Mutating an antibody Fv against an acyl carrier protein

The target was an acyl carrier protein from Paracoccaceae, possibly a single domain of a longer chain. Its site combined a run of loop and short helix rich in aspartates with a neighboring, largely nonpolar helical surface.

Target sequence: MLSAESIAELFSSVLGLDCDPDDSFFDLGGDSLSAVTLMTRLSALAGQPLPVSLLLDCQSPAELAAYLRSAPQVAGV

Starting Fv: VH: EVKLEESGGGLVQPGGSMKLSCAASGFPFSRQIMDWVRQSPEKGLEWVAEIPPKPLGPAIHYAESVKGRFTVSRDDSKSSVYLQMNSLRAEDTGIYYCSGRPFKYWGQGTLVTVSA VL: QVVLTQSPGIMSASPGEKVTITCSASSSVFHMYWFQQKPGTSPKLWIYSTKKLASGVPARFRGSGSGTSYSLTISRMEAEDAATYYCQQRSPFSYTFGGGTKLEIK

In silico complex, binder last:
């Protein structure tokens, strides 16, 4: 299970700056290229495919963590 | 150097139509979420619409006040974003800015006046 | 949508005075963003993610708050700080602004 803190570490790695669990990816300068990189890595860590467009609805580590906790069961969870 | 330049504003009668353009340079436009924001003395700053780049999906979002009347589009080959405004009302009067998310890059704005 | 109410609407401050501008949200938000605008120019992002200063913003500026209550503070007013300041919240697809606070130098 991925925590908001572990997803924030992933944000930090992709964006090259410290990210808090409540920070929006796009408010920190993320663009579509970095969004694809993030969501590819997050999909691998979560063990399920996550569309890049999810990041528009769940822009922070906390929002993504909440989504992953409440999402229907998928392979690898 | 980032540059955003809005154009196409002017005087239009209520019920009329107008199309605004925003030409961008100095950044990778095809990766960027783009927004329209307007400003008037009566309502202050008001977000109007967003248009994501292709990799983020096709979903386009509008403020409730403009839904069904305004359509945003983009042309990545021209590094441009457009705002088609139909069924214009007096309350649509204002300066229209195009902005690059995270609302750090702004153009100078183009004035739209809706008056009989 | 979240309504932002700024206070005061207009204020004056002498050079060196501490200035505080408030922004109240009708429901809880995760962060507040602040813009500075001078006459004849477009808004400039000034403070992002509640307390982080945008590039080139003087260290005398500070953002703070959480939930429904946020503020922008200038520790020592300078003439160049005279402007209108707007707060903004960024719930996805609902980016609303406060009505603005016009800050004048005495």
């Amino acid at each position: 299970m991925l925590s908001a803190e572990s997803i924030a570490e992933l944000f930090s790695s992709v964006l090259g700056l410290d990210c808090d669990p409540d920070d929006s990816f796009f408010d920190l300068g993320g663009d579509s290229l970095s969004a694809v990189t993030l969501m590819t890595r997050l999909s691998a860590l979560a063990g399920q495919p996550l569309p890049v467009s999810l990041l528009l609805d769940c822009q922070s580590p906390a929002e993504l963590a909440a989504y992953l906790r409440s999402a229907p069961q998928v392979a690898g969870v | 150097e980032v540059k955003l330049e809005e154009s196409g504003g002017g005087l239009v009668q209520p019920g009329g139509s107008m199309k605004l353009s925003c030409a961008a340079s100095g950044f990778p436009f095809s990766r960027q979420i783009m927004d329209w924001v307007r400003q008037s003395p009566e309502k202050g700053l008001e977000w109007v619409a967003e248009i994501p780049p292709k990799p983020l999906g096709p979903a386009i979002h509008y403020a409730e006040s403009v839904k069904g009347r305004f359509t945003v589009s983009r042309d990545d080959s021209k590094s441009s974003v457009y705002l088609q405004m139909n069924s214009l009302r007096a309350e649509d009067t204002g300066i229209y800015y195009c902005s690059g998310r995270p609302f750090k890059y702004w153009g100078q704005g183009t004035l739209v006046t809706v008056s009989a | 949508q979240v309504v932002l109410t700024q206070s005061p609407g207009i204020m004056s401050a002498s050079p060196g005075e501490k200035v505080t501008i408030t922004c109240s949200a009708s429901s809880s938000v995760f962060h507040m963003y602040w813009f500075q605008q001078k006459p004849g120019t477009s808004p400039k992002l000034w403070i992002y993610s509640t307390k982080k200063l945008a590039s080139g913003v003087p260290a005398r500026f500070r953002g703070s708050g959480s939930g429904t209550s946020y503020s922008l503070t200038i520790s020592r007013m300078e003439a160049e700080d005279a402007a209108t300041y707007y707060c903004q919240q960024r719930s996805p697809f609902s980016y609303t602004f406060g009505g603005g606070t016009k800050l004048e130098i005495k």

Nothing here was measured; every structure and every change in binding is a prediction. Residues are numbered sequentially along each chain, not by an antibody scheme. Binder residues are labeled heavy or light, and each variant was compared with the parent, the best design up to that point.

At the start, the heavy chain lay over target Phe26, Asp31, Ser32, Leu33 and Leu56, while the light chain mainly faced target Asp22, Asp23 and Asp27.

The first variant combined heavy Arg101→Lys and light His31→Lys. The arginine had grazed target Phe26, and the histidine had packed against target Asp22 and hydrogen-bonded to Asp23. Predicted affinity fell steeply. The complex could not be modelled reliably, so there were no contacts to explain the loss or apportion it between the mutations.

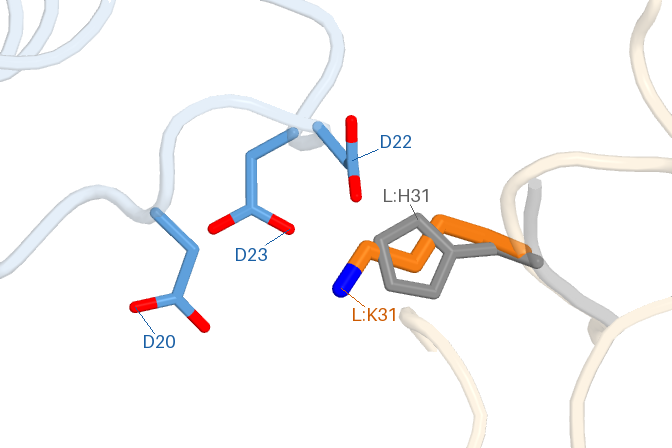
Light His31→Lys, overlaid on the parent's pose near target Asp20, Asp22 and Asp23, with the old side chain gray, the new one orange and target residues blue. These views use one predicted model apiece and draw its polar contacts as dashes; the text follows the consensus of the predictions, so the two can differ.

Next came heavy Gln32→Asn with light Phe30→Lys, Ser91→Gly and Pro92→Lys. The glutamine and serine had made no lasting contact, the phenylalanine had rested on target Asp22, and the proline had brushed target Leu56, Asp57 and Gln59. Predicted affinity rose, and this became the parent. Light Lys92 lay against target Asp57 and hydrogen-bonded to its backbone, while light Lys30 stayed on Asp22. Heavy Asn32 just reached target Asp31, and light Gly91 had no steady partner. Elsewhere, light Tyr48 met target Leu28 and light Lys52 bonded to the Asp18 backbone, though light Phe93 loosened from target Leu56. Added positive charge plausibly suited the acidic surface, but no single mutation could be credited.

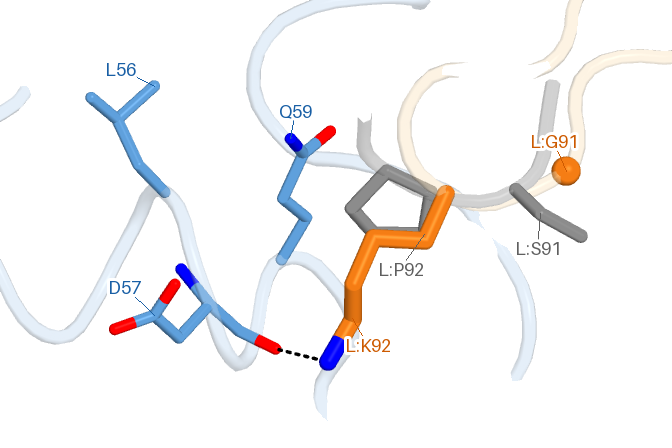
Light Pro92→Lys and Ser91→Gly with target Leu56, Asp57 and Gln59.

Heavy Arg31→Ala and Leu56→Phe were then joined with light Lys51→Ser and Lys52→Asn. Heavy Arg31 had lain against target Asp31 and Leu33, with a main-chain hydrogen bond to Ser32, and heavy Leu56 had covered target Phe26, Ser32 and Leu56. Light Lys52 had bonded to the target Asp18 backbone and paired with Asp23, whereas light Lys51 had no steady partner. The result was a large fall in predicted affinity, with no dependable pose. Removing three positive charges opposite an acidic target may have contributed, as may the bulkier ring.

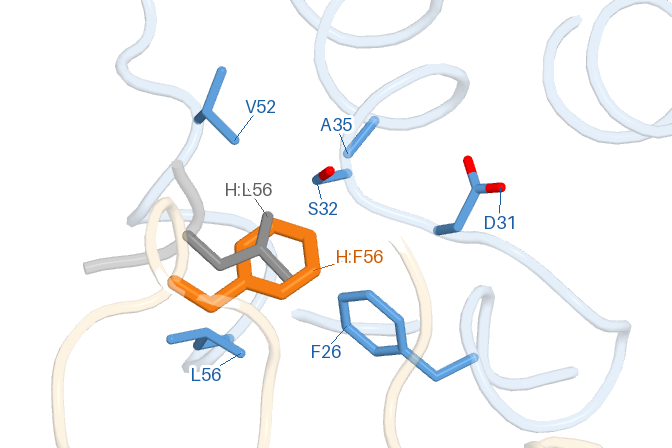
Heavy Leu56→Phe with target Phe26, Asp31, Ser32, Ala35, Val52 and Leu56.

Light Ser49→Arg and Arg90→Val replaced a serine hydrogen-bonded to target Asp23 and an arginine that lay against target Asp27 in a salt bridge. Predicted affinity dropped far below the parent's. Light Arg49 formed salt bridges with target Asp20 and Asp23 and reached Leu28, but light Val90 hardly met Asp27. Light His31 also lost its contacts with target Asp22 and Asp23, and light Tyr48 left Leu28. The new ion pairs apparently did not repay the lost bridge and the disturbed neighbors.

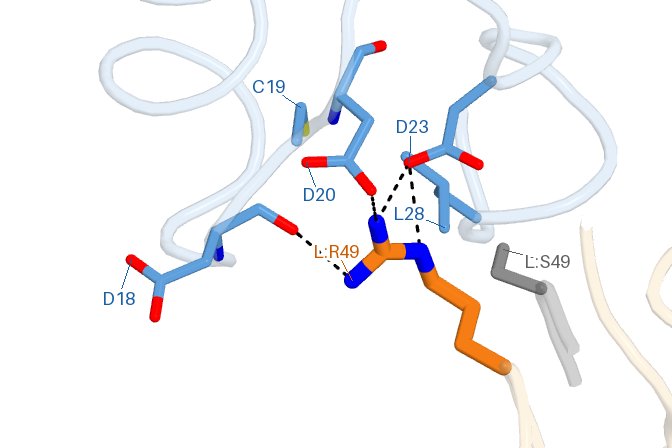
Light Ser49→Arg with target Asp18, Cys19, Asp20, Asp23 and Leu28.

Another variant paired heavy Arg101→Ile with light Arg90→Trp. In the parent these arginines contacted target Phe26 and Asp27, respectively. Again the fall in predicted affinity was large, and no trustworthy complex emerged. Neither replacement could form a salt bridge, so losing the partner for target Asp27 was a plausible cause, though not an isolated one.

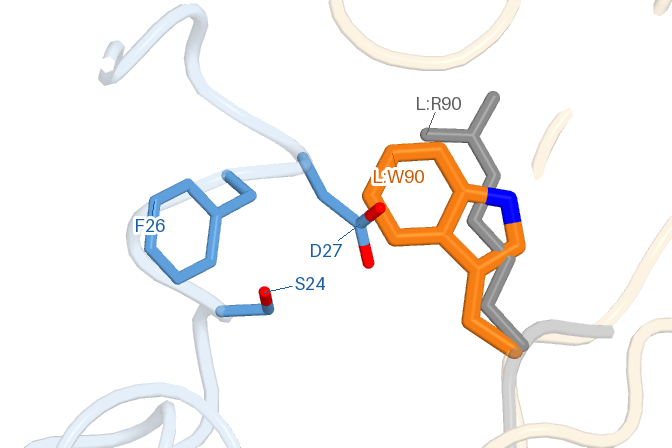
Light Arg90→Trp, overlaid on the parent's pose near target Ser24, Phe26 and Asp27.

Light His31→Lys was then made alone. Here the histidine had hydrogen-bonded to target Asp20 and Asp23 and packed against Asp22 and Asp23. Predicted affinity rose, and the mutation was carried forward. The lysine kept the packing and turned the hydrogen bonds into salt bridges. Lysine is charged at neutral pH while histidine mostly is not, which probably suited this cluster of carboxylates. The same mutation had been in the first variant, with a companion and a different parent, so its effect appeared to depend on context.

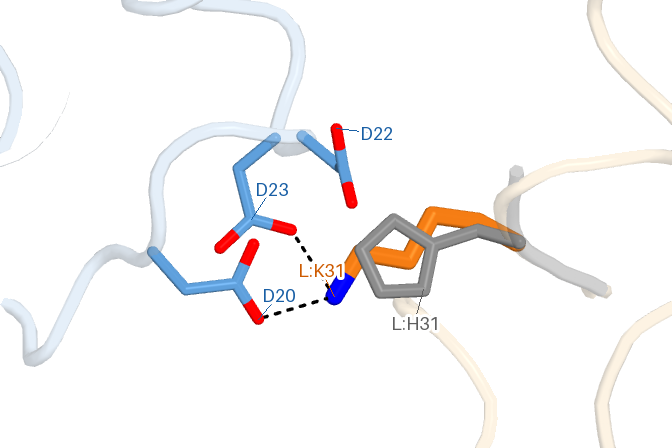
Light His31→Lys with target Asp20, Asp22 and Asp23.

Light Ser49→Met, also alone, changed the serine that hydrogen-bonded to target Asp23. This time predicted affinity fell. The methionine packed against target Asp23 and Leu28 without the hydrogen bond. Light Lys31 lost its packing on target Asp22 and Asp23, and heavy Arg101 left Phe26. As with arginine here, a long side chain seemed to unsettle light position 31.

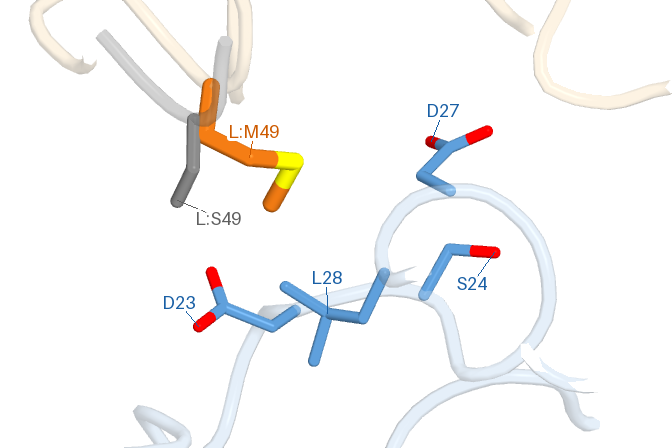
Light Ser49→Met with target Asp23, Ser24, Asp27 and Leu28.

In CDR-H2, heavy Pro52→Phe and Pro55→Leu replaced prolines resting on target Leu56 and Ser32, respectively. The pair lowered predicted affinity. Heavy Phe52 added target Phe26 to its contacts and heavy Leu55 added Val36, while heavy Pro102 reached Leu28 and light Arg90 bonded to the Asp27 backbone. However, heavy Leu56 slipped off target Leu56, heavy Arg101 off Phe26, and light Lys30 off Asp22. The larger residues may have shifted the fit, and the loop may have missed the stiffness of proline.

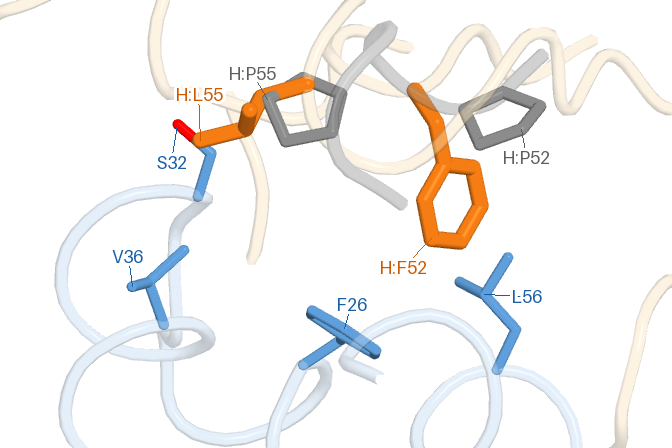
Heavy Pro55→Leu and Pro52→Phe with target Phe26, Ser32, Val36 and Leu56.

Light Arg90→Tyr came with light Phe93→Ile. The arginine had been bridged to target Asp27, and the phenylalanine had skimmed target Leu56, Asp57 and Gln59. Predicted affinity fell sharply. Light Tyr90 lay against target Asp27 and Gln59 and hydrogen-bonded to the latter, but offered no charge. Light Ile93 made no lasting contact, and light Lys92 lost its bond to the target Asp57 backbone. Every replacement of light Arg90 had accompanied a large loss, which pointed to the salt bridge, although each came with a second mutation.

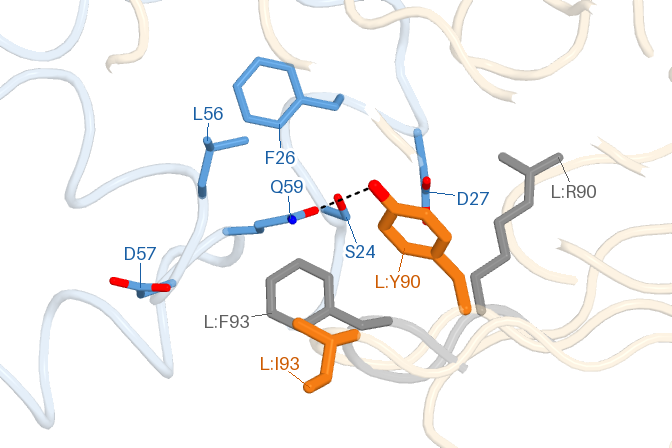
Light Arg90→Tyr and Phe93→Ile with target Ser24, Phe26, Asp27, Leu56, Asp57 and Gln59.

Heavy Leu56→Phe was tested by itself, replacing the leucine that sat on target Phe26, Ser32 and Leu56. Predicted affinity went down. The ring kept those contacts and extended to target Ala35 and Val52, so the contacts did not explain the loss. A flat, rigid ring may have fitted this surface less comfortably than a branched chain.

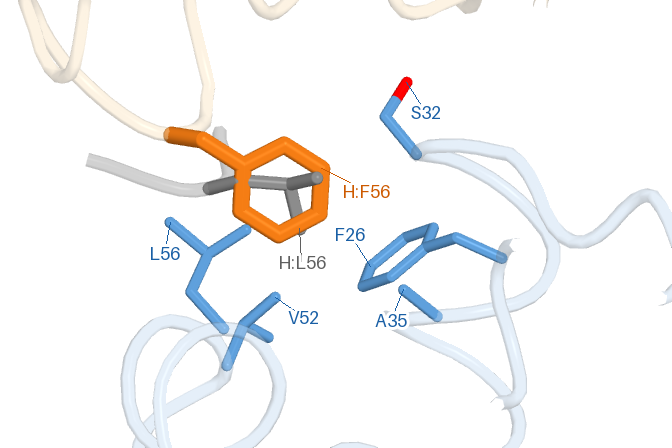
Heavy Leu56→Phe with target Phe26, Ser32, Ala35, Val52 and Leu56.

Heavy Ile33→Val and light Ser49→Lys altered an isoleucine on target Phe26 and the serine bonded to Asp23. A steep fall in predicted affinity followed. The valine still met target Phe26. Light Lys49 bridged to target Asp20 and Asp23, bonded to the Asp18 backbone and touched Leu28, and further salt bridges linked light Lys31 to target Asp22 and light Lys92 to Glu63. Yet light Lys31 lost its packing on Asp22 and Asp23, and heavy Leu56 left target Ser32. Crowding at light position 49 again seemed likely, though the smaller valine may have shared the blame.

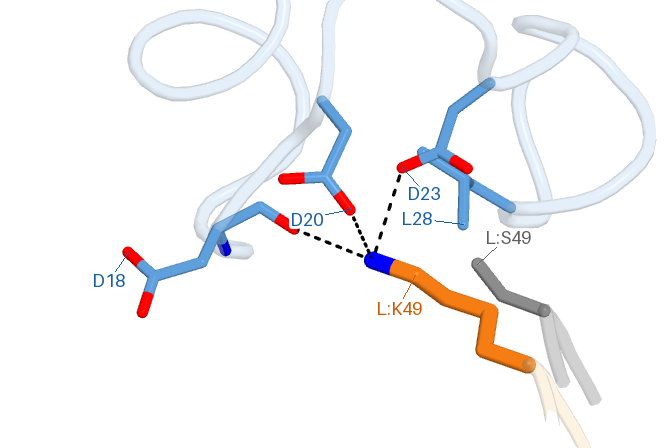
Light Ser49→Lys with target Asp18, Asp20, Asp23 and Leu28.

Heavy Arg101→Lys was next combined with light Phe93→Trp. The arginine had packed against target Phe26, and the phenylalanine had only grazed target Leu56, Asp57 and Gln59. Predicted affinity rose, giving a new parent. Heavy Lys101 settled against target Gly29 and hydrogen-bonded to its backbone, while light Trp93 merely brushed target Leu56 and Asp57. Heavy Pro102 moved from target Asp27 and Gly29 onto Phe26, light Lys52 gained Leu28, and light Ser49 lost its bond to Asp23. A better seating of CDR-H3 was a possible reason, but the two mutations were not separated.

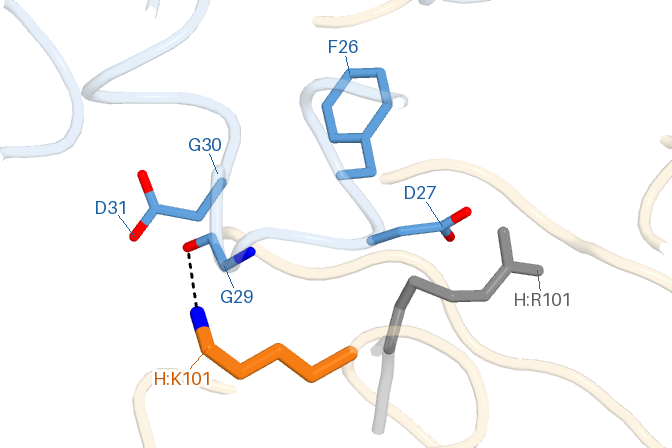
Heavy Arg101→Lys with target Phe26, Asp27, Gly29, Gly30 and Asp31.

On this parent, heavy Arg31→Gln was made with heavy Leu56→Phe. The arginine had lain against target Asp31 and Leu33 and hydrogen-bonded to Ser32, and the leucine had covered target Phe26, Ser32 and Leu56. Predicted affinity fell a long way. The glutamine kept the packing and the bond between backbones but lost another hydrogen bond to Ser32, and the ring again reached target Ala35 and Val52. The fall exceeded that from the phenylalanine alone on the previous parent, suggesting that arginine's charge beside target Asp31 mattered.

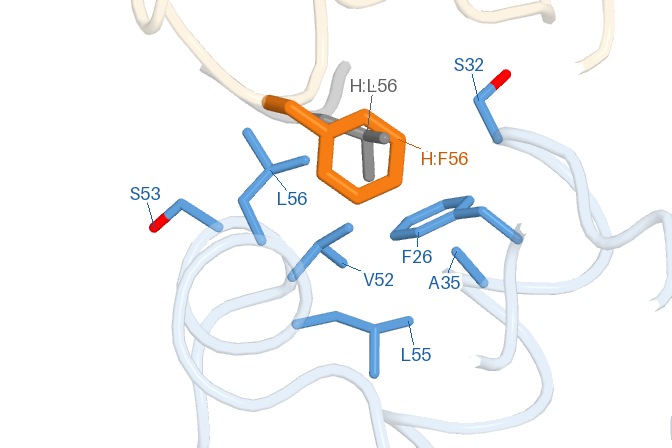
Heavy Leu56→Phe with target Phe26, Ser32, Ala35, Val52, Ser53, Leu55 and Leu56.

Heavy Pro53→Ile was grouped with light Tyr33→Gln, Tyr48→Pro and Lys52→Asn. The proline had touched target Ser32, and light Tyr33 had packed against and hydrogen-bonded to Asp27. Light Tyr48 and Lys52 had both met target Leu28, with the lysine also bonding to the Asp18 backbone. Predicted affinity fell heavily, and the pose was too uncertain to interpret. Several contacts were at stake together, and proline at light position 48 could have distorted a framework strand.

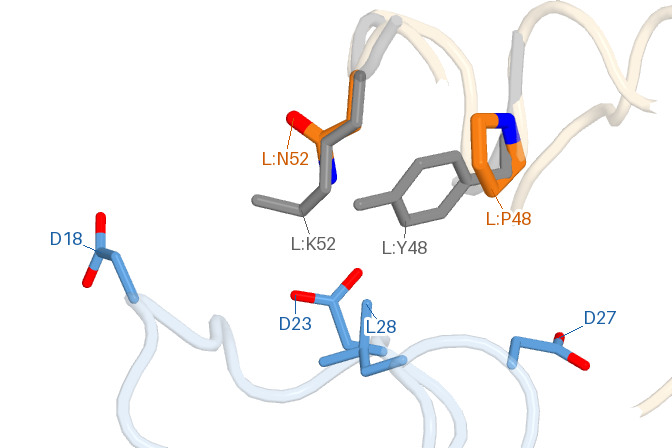
Light Lys52→Asn and Tyr48→Pro, overlaid on the parent's pose near target Asp18, Asp23, Asp27 and Leu28.

Light Lys52→Asn alone changed the lysine that touched target Leu28 and the Asp18 backbone. Predicted affinity held about level, and the parent was retained. The asparagine made no steady contact, so the lysine's interactions seemed dispensable. The large losses in earlier variants carrying this mutation therefore probably came from its companions.

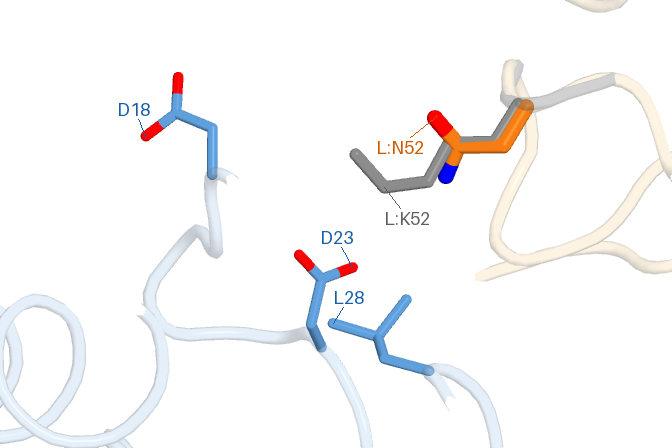
Light Lys52→Asn with target Asp18, Asp23 and Leu28.

Heavy Pro55→Phe replaced a proline lying on target Ser32. It brought a large fall in predicted affinity. The ring kept Ser32 and reached target Val36 and Val52, and light Ser49 regained its bond to Asp23, so the contacts gave no explanation. Together with the earlier leucine here, the result suggested that proline helped hold the shape of CDR-H2.

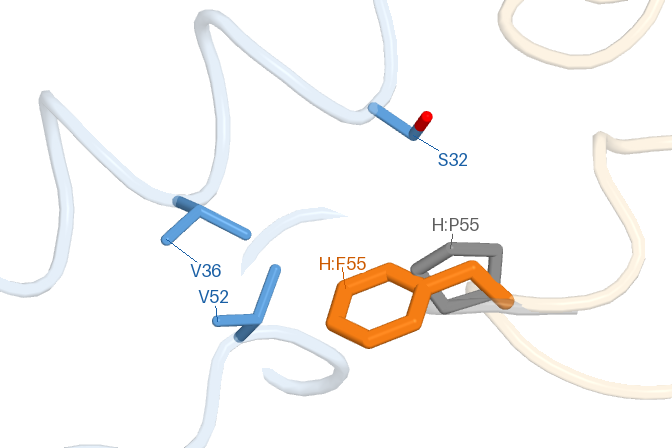
Heavy Pro55→Phe with target Ser32, Val36 and Val52.

The best design overall carried heavy Gln32→Asn and Arg101→Lys with light Phe30→Lys, His31→Lys, Ser91→Gly, Pro92→Lys and Phe93→Trp. Its predicted affinity was far above that of the starting Fv, and its interface was modelled with confidence.

Final Fv: VH: EVKLEESGGGLVQPGGSMKLSCAASGFPFSRNIMDWVRQSPEKGLEWVAEIPPKPLGPAIHYAESVKGRFTVSRDDSKSSVYLQMNSLRAEDTGIYYCSGKPFKYWGQGTLVTVSA VL: QVVLTQSPGIMSASPGEKVTITCSASSSVKKMYWFQQKPGTSPKLWIYSTKKLASGVPARFRGSGSGTSYSLTISRMEAEDAATYYCQQRGKWSYTFGGGTKLEIK

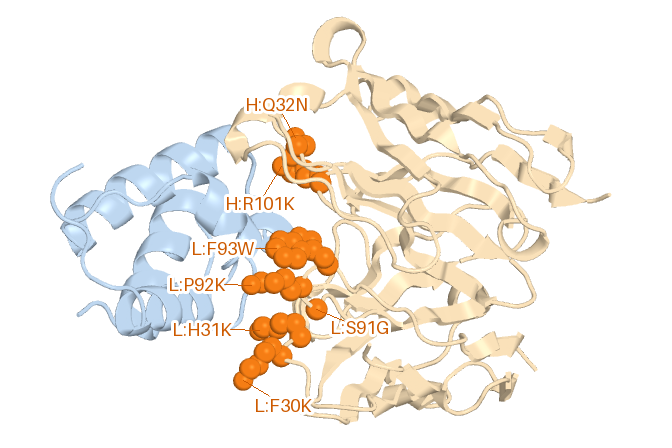
The whole final complex, with the target pale blue, the binder pale orange and the side chains that differ from the start as orange spheres.

The predictions favored positive charge at particular places along this target's acidic stretch. Lysine at light position 31, facing target Asp20, Asp22 and Asp23, was the only gain traced to a single mutation. Light Arg90, accompanied by light Tyr33, paired with target Asp27, and heavy Arg31 sat beside target Asp31 and Ser32. Lysines at light positions 30 and 92 and heavy position 101 met target Asp22, Asp57 and Gly29, though each arrived as part of a group. Light Lys52 appeared optional.

Over target Phe26, Ser32 and Leu56, the predictions favored compact nonpolar residues: heavy Ile33 and Leu56 and the prolines at heavy positions 52, 53, 55 and 102. They argued against enlarging the CDR-H2 side chains, putting a long residue at light position 49, or removing the charge from light Arg90 or heavy Arg31. Extra contacts and salt bridges were not enough to raise predicted affinity, particularly when neighboring residues lost their fit.